The target was a bacterial Tol-pal system-associated acyl-CoA thioesterase.

Target sequence: MSLDPFEWPLRIYFEDTDAAGIVYHARYLHYMERARTEWLRAKGMDVQELARDKRIVFTVRSVCVDYLRPARLSDTVYASVVVRRVGGASIDLSQVIRRDHETLCDGTVRLACVDVDSMRPRGIPKVLASAIRHDTKK

Starting minibinder sequence: PSKVDMIIMYYTSRGYKLTRYMKNLEDPEDPWTLLRLQKGKKVVIILFDLNKDRIEAIIEYEVN

Folding the sequences together gives this model.
Amino acid sequence: MSLDPFEWPLRIYFEDTDAAGIVYHARYLHYMERARTEWLRAKGMDVQELARDKRIVFTVRSVCVDYLRPARLSDTVYASVVVRRVGGASIDLSQVIRRDHETLCDGTVRLACVDVDSMRPRGIPKVLASAIRHDTKK
Amino acid sequence: PSKVDMIIMYYTSRGYKLTRYMKNLEDPEDPWTLLRLQKGKKVVIILFDLNKDRIEAIIEYEVN
């Protein structure tokens, strides 16, 4: 049994890099977002189904990323998702992008649960909040 | 590319590395992006106003 955090593998392609062969900062944000999407999917909470059935979407309220070392063309990297706190209408996440054993960047992300129709903050459904909190206690 | 992207490219083409990126959308009346760029001991902090689509502040300093 693995006790490791949720991770999503990604490969660095030409389109991800600038003229110097360095991954654009925005691509790290996309990698983190994709990992969050797949993390929810792995928990049975597909983004489209949440919007359709629960009428909610998680949006980024804030993000802070520290860039430590660059990812380069042809790297395989892993984007993690670790839940730090589940609030009434928010989720605090820590996300790391690594290559092998090396951390390339380290991010903190706050998500807000919002109603898809009004786009205003809304409480996280209890069943969903319970599932997310159980992940943090492992 | 956004103005924030162009600012990043301006500094990175001059040997700076983007060391920190922050985006805060919590207040719709004051959304912002903060960039920390570093070249050796030189550090540049840029605060960008997303509503006005312009730089609000530039702070430059050196670290030990």

All structures, and all effects of mutations on binding, were computed rather than measured.

The first candidate changed the binder's arginine 20 to methionine and tyrosine 21 to threonine, and the predicted effect was strongly negative. In the starting design, Arg20 formed a salt bridge with target Asp66 and rested on Cys64, while Tyr21 lay against target Leu29 and Tyr67. The variant had no reliable bound arrangement. Losing either the charge or the ring could explain that.

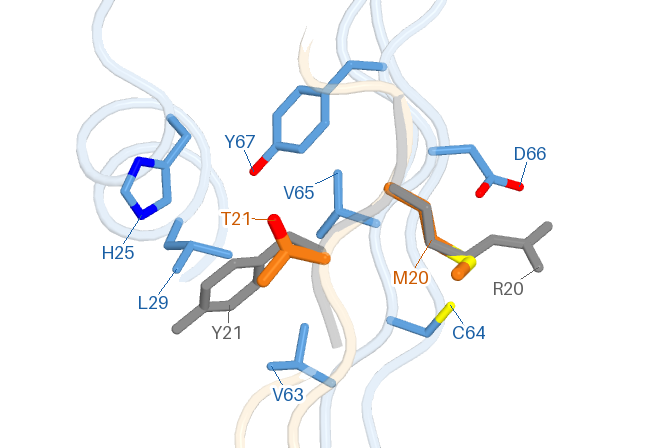
Arginine 20 to methionine and tyrosine 21 to threonine on the earlier pose, with old side chains gray, new ones orange, and target residues, including Leu29, Asp66 and Tyr67, blue. These views use one predicted model apiece and draw its polar contacts as dashes; only those that persist from model to model count as bonds in the text.

Mutating tyrosine 21 to tryptophan alone was predicted to impair binding severely. The binder could no longer be placed with confidence, so the space beside target Leu29 and Tyr67 may not accommodate a larger ring system.

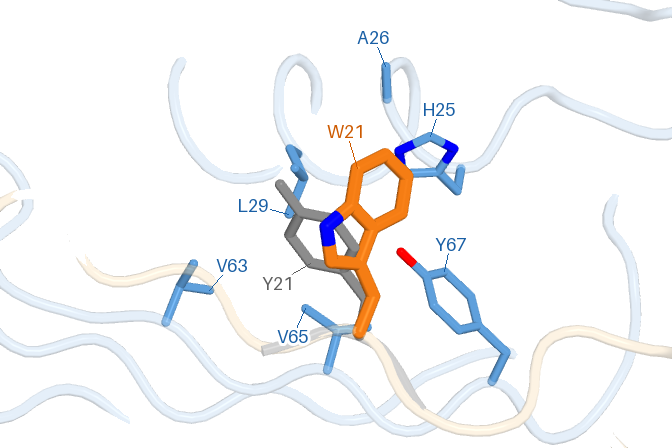
Tyrosine 21 to tryptophan, overlaid on the earlier pose near target Leu29 and Tyr67.

Changing leucine 25 to isoleucine left predicted binding about the same. This binder loop residue kept its backbone hydrogen bond to target Arg61 and now also packed against it, while binder Asn24 settled against target Ser62. The added contacts brought no clear benefit, and the starting sequence remained the working design.

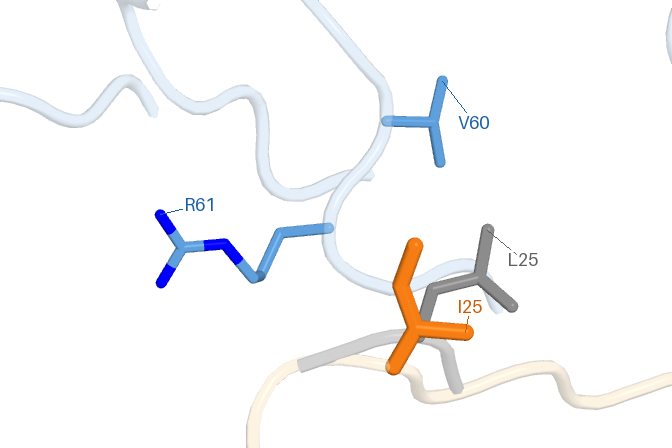
Leucine 25 to isoleucine beside target Val60 and Arg61.

The next candidate paired leucine 18 to lysine with glutamate 26 to methionine, and was predicted to destabilize the complex greatly. Leu18 had nestled against target His25 and Tyr67, and Glu26 had touched target Arg61 and formed a salt bridge with Arg110. No dependable pose emerged. Putting a charge against the rings, removing the salt bridge, or both may have been responsible.

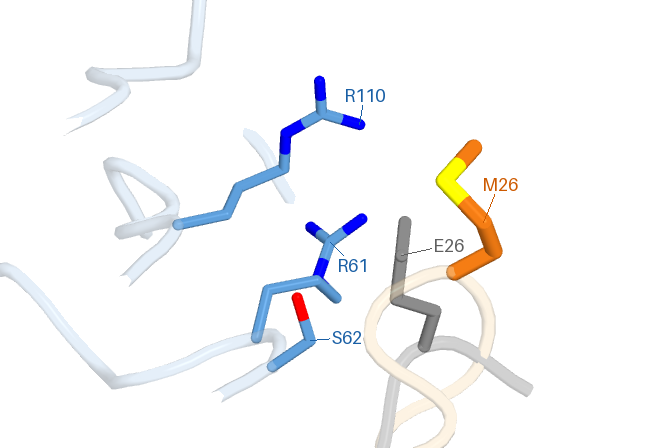
Glutamate 26 to methionine, drawn on the earlier pose with target Arg61, Ser62 and Arg110.

For aspartate 5 to proline, the predicted effect was sharply negative. Asp5 had no consistent contact with the target, so lost contacts do not explain why the binder's placement became uncertain. It sat in the first helix, however, where proline, which lacks a backbone amide hydrogen, could disturb the fold.

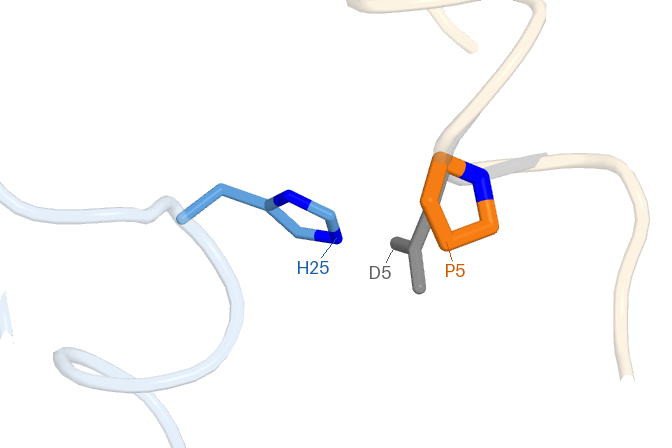
Aspartate 5 to proline on the earlier pose, near target His25.

Turning leucine 25 to aspartate was predicted to impair binding heavily. Leu25 had hydrogen bonded to target Arg61 through its backbone, which aspartate could also do in principle, yet no convincing complex formed. Since isoleucine was tolerated, this loop position may need a hydrophobic side chain, or at least an uncharged one.

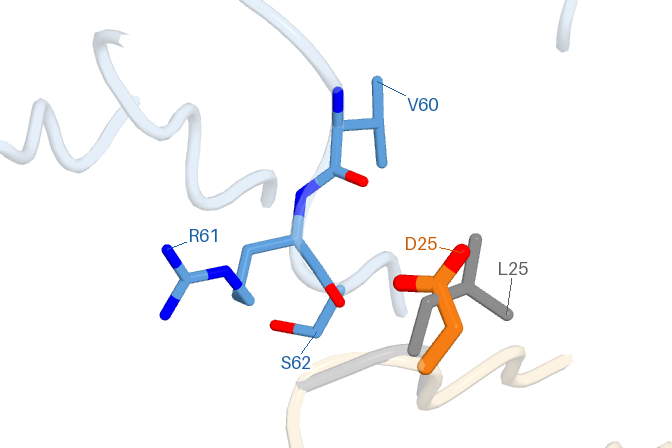
Leucine 25 to aspartate, superimposed on the earlier pose by target Val60, Arg61 and Ser62.

With methionine 22 to leucine, the complex was predicted to be far less stable. Met22, on the binder's first strand, had lain against target Cys64, and the variant found no trustworthy pose. Both side chains are hydrophobic, which suggests a problem with leucine's shorter, branched shape.

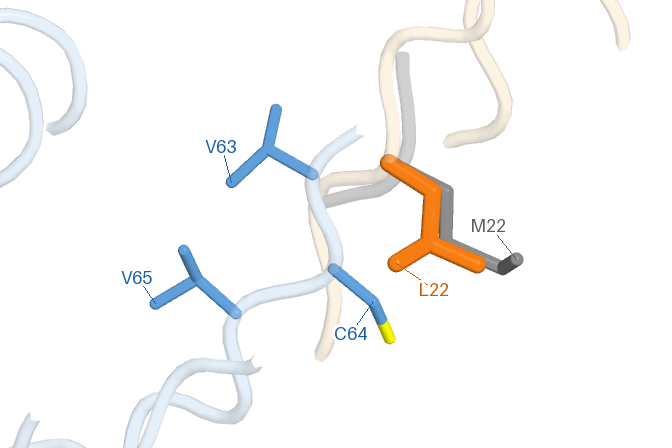
Methionine 22 to leucine on the earlier pose, opposite target Val63, Cys64 and Val65.

The mutation of leucine 18 to glycine had a large negative predicted effect. It removed the side chain that had met target His25 and Tyr67, and the binding mode became unclear. Glycine's flexibility may also have loosened the strand.

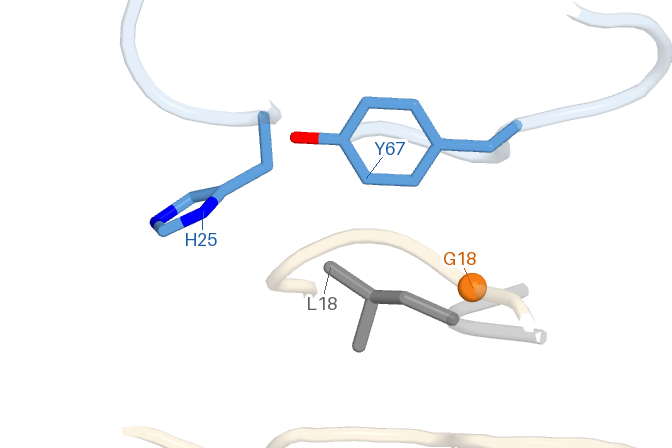
Leucine 18 to glycine, laid over the earlier pose beside target His25 and Tyr67.

Together, leucine 18 to phenylalanine and arginine 20 to tyrosine were predicted to impair binding drastically. The binder lacked a credible position on the target. Phenylalanine might have crowded target His25 and Tyr67, and tyrosine could not replace the salt bridge to target Asp66, but these effects could not be separated.

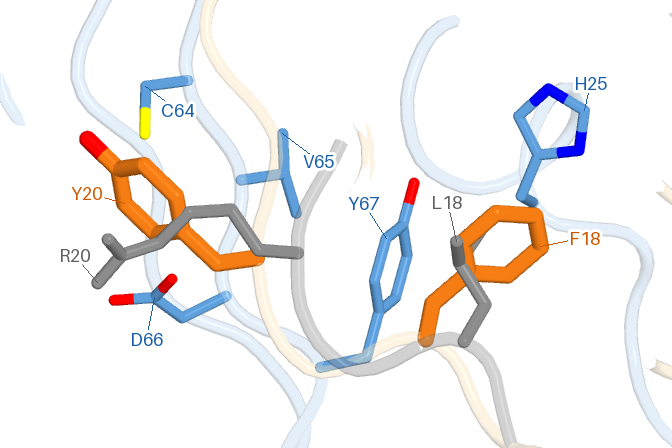
Leucine 18 to phenylalanine and arginine 20 to tyrosine on the earlier pose, with target His25, Asp66 and Tyr67.

Another candidate combined arginine 20 to tyrosine with tyrosine 21 to histidine, and its predicted effect was strongly negative. No reliable complex was available to inspect. Plausibly, it suffered from losing the charge facing target Asp66, from presenting a smaller, more polar ring to target Leu29 and Tyr67, or from both.

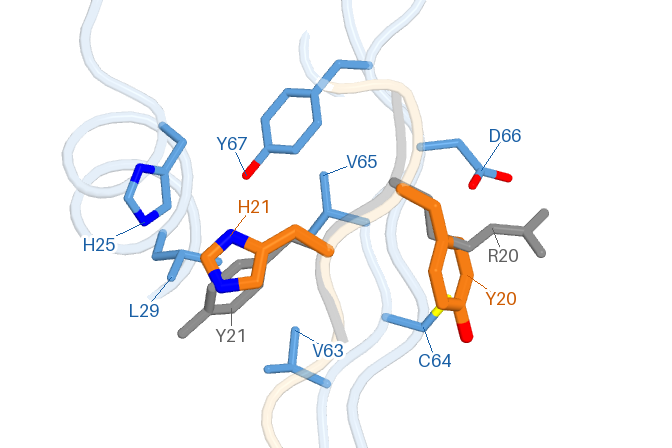
Arginine 20 to tyrosine and tyrosine 21 to histidine, overlaid on the earlier pose near target Leu29, Asp66 and Tyr67.

Switching asparagine 24 to aspartate was predicted to be roughly neutral. Either residue only grazed target Arg61 and Ser62, which may be why the new negative charge gained nothing from the nearby arginine. The mutation was not kept.

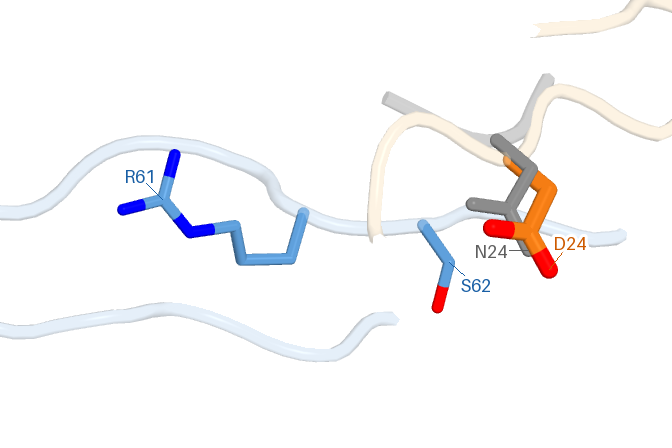
Asparagine 24 to aspartate next to target Arg61 and Ser62.

Changing alanine 57 to lysine was predicted to improve binding, and this candidate became the working design. The position lay on the binder's fourth strand, where neither residue made lasting contact with the target. The contacts therefore leave the gain unexplained, although an indirect effect through the binder's fold or charge is possible.

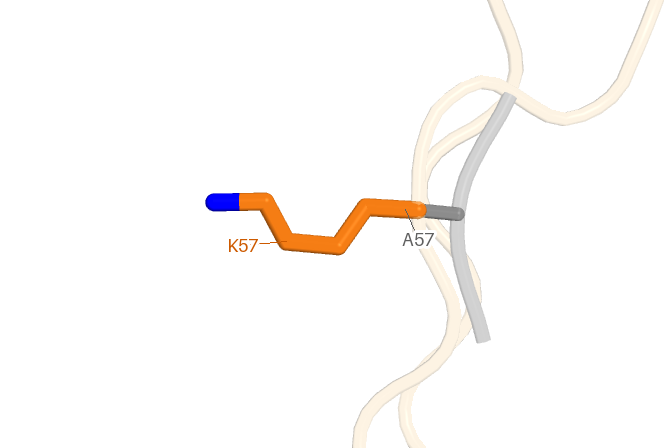
Alanine 57 to lysine, with no target residue close enough to be drawn.

On that background, lysine 23 to methionine was predicted to stabilize the complex. Lys23 had met target Val63 through a backbone hydrogen bond, and Met23 preserved that bond while also packing against the valine. An uncharged side chain of similar length probably suited this hydrophobic neighbor better. Met23 joined Lys57 in the working design.

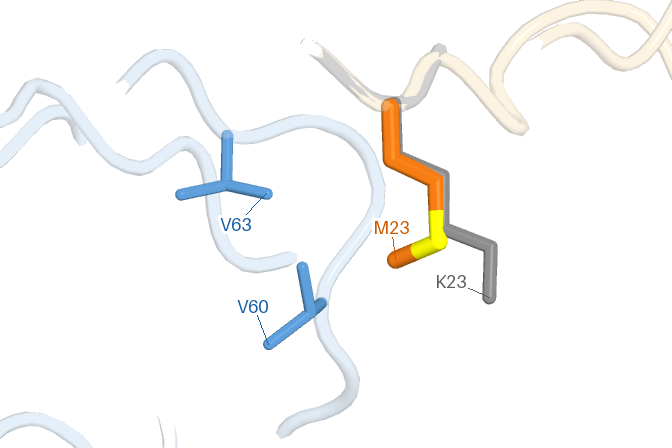
Lysine 23 to methionine near target Val60 and Val63.

Mutating methionine 22 to tyrosine made little difference to predicted binding. The ring rested on target Cys64 as methionine had, suggesting that sheer bulk had not been leucine's problem here. The working design kept Met22.

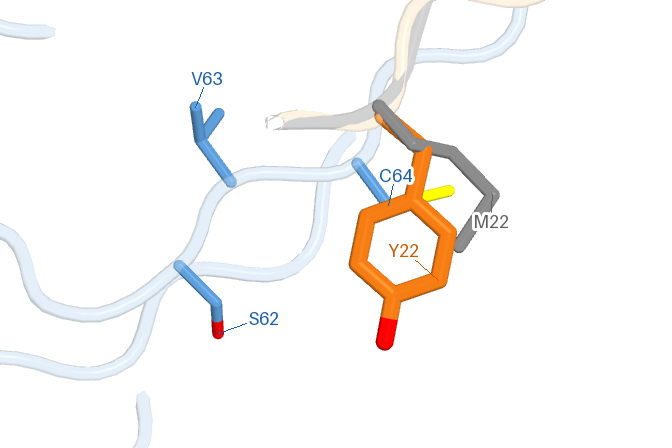
Methionine 22 to tyrosine alongside target Ser62, Val63 and Cys64.

A candidate carrying methionine 23 to proline and asparagine 24 to glycine was predicted to destabilize the complex severely. Met23 had provided both packing and backbone hydrogen bonding to target Val63, whereas Asn24 had hardly engaged the target. The variant could not be positioned reliably. Proline cannot donate a backbone hydrogen bond and glycine is very flexible, so either could have disrupted the pairing of the strands.

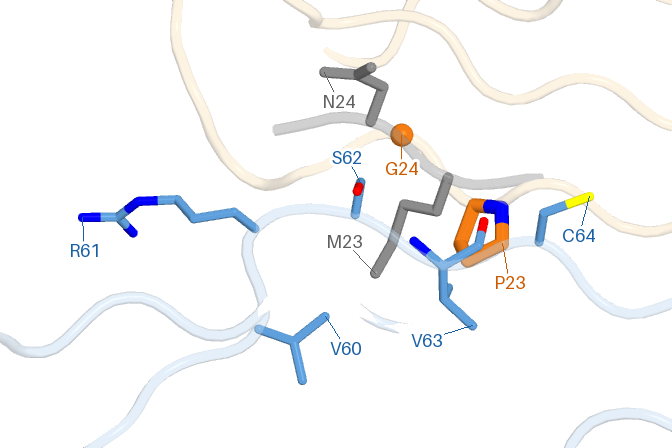
Methionine 23 to proline and asparagine 24 to glycine on the earlier pose, along target Val60 through Cys64.

The predicted effect of leucine 18 to glutamate was negative. Glu18 still lay against target His25 and Tyr67, and even added hydrogen bonding to His25. The cost of partly burying a charge in place of leucine probably outweighed that addition, and Leu18 stayed.

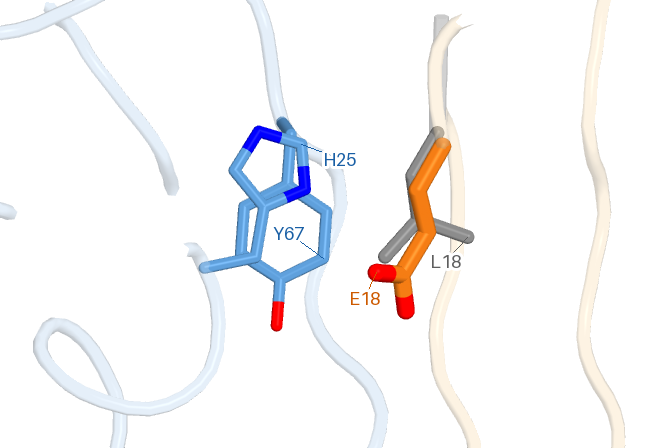
Leucine 18 to glutamate beside target His25 and Tyr67.

Combining lysine 17 to tryptophan with methionine 22 to phenylalanine was predicted to improve binding. Lys17 had made no persistent contact, but Trp17 spread against target Tyr67, Arg69 and Pro70 and hydrogen bonded to the backbone of Tyr67. Phe22 maintained the contact with target Cys64, and binder Glu26 regained a backbone hydrogen bond to target Arg61 seen in the starting design. Tryptophan's broad ring offers a tempting explanation, but neither mutation was tried alone. Both entered the working design.

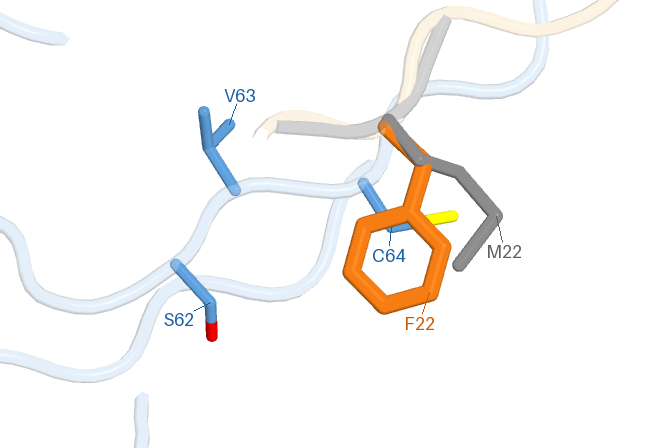
Methionine 22 to phenylalanine near target Ser62, Val63 and Cys64.

Changing methionine 23 to leucine left predicted binding essentially unchanged. Leucine reproduced both the backbone hydrogen bond and the packing with target Val63, suggesting that hydrophobic character mattered more here than exact shape. Met23 was retained.

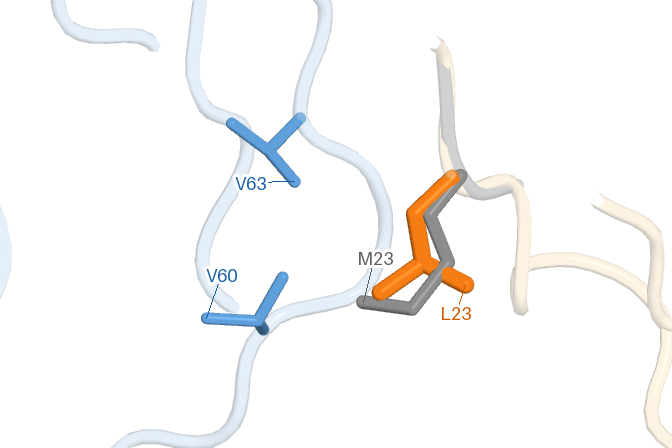
Methionine 23 to leucine beside target Val60 and Val63.

The best design overall carried lysine 17 to tryptophan, methionine 22 to phenylalanine, lysine 23 to methionine and alanine 57 to lysine. It was predicted to bind far better than the starting design, with a confidently modelled interface.

Final sequence: PSKVDMIIMYYTSRGYWLTRYFMNLEDPEDPWTLLRLQKGKKVVIILFDLNKDRIEKIIEYEVN

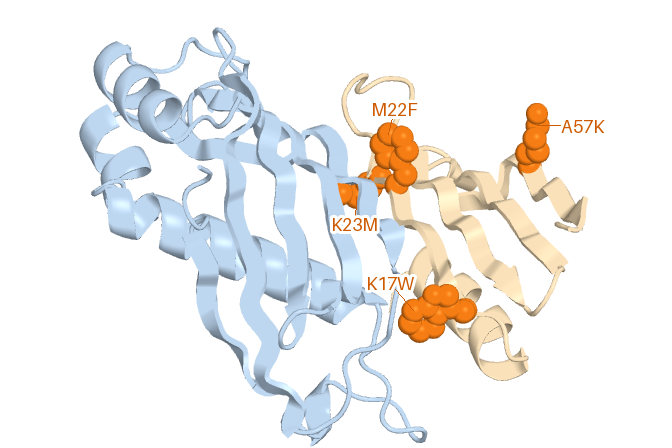
The whole final complex, with the target pale blue, the binder pale orange and the side chains that differ from the start as orange spheres.

For this target, the predictions favored a binder strand paired with the target's own strand. Backbone hydrogen bonds joined binder Thr19, Tyr21 and Met23 to target Tyr67, Val65 and Val63, respectively, and continued from binder loop residues Leu25 and Glu26 to target Arg61. Salt bridges linked binder Arg20 to target Asp66 and binder Glu26 to target Arg110. Both seem worth preserving, although they were only ever removed alongside another mutation. From the binder's helix, Asp5 hydrogen bonded to target His25 and Ile8 leaned against it.

Around that framework, the preferred side chains were mostly hydrophobic: leucine at 18 against target His25 and Tyr67, tyrosine at 21 against those rings and Leu29, methionine or leucine at 23 against target Val63, and leucine or isoleucine at 25. Position 22 accepted methionine or an aromatic ring over target Cys64, and phenylalanine there was favored together with tryptophan at 17, which reached toward target Pro70. Lysine at 57 helped for reasons the contacts did not reveal.

The predictions argued against proline in the binder's helix, proline or glycine in the pairing strand, a negative charge at 18 or 25, tryptophan at 21 and leucine at 22. They favored keeping the backbone pairing intact and fitting each side chain to its neighbors, since extra contacts alone did not guarantee better predicted binding.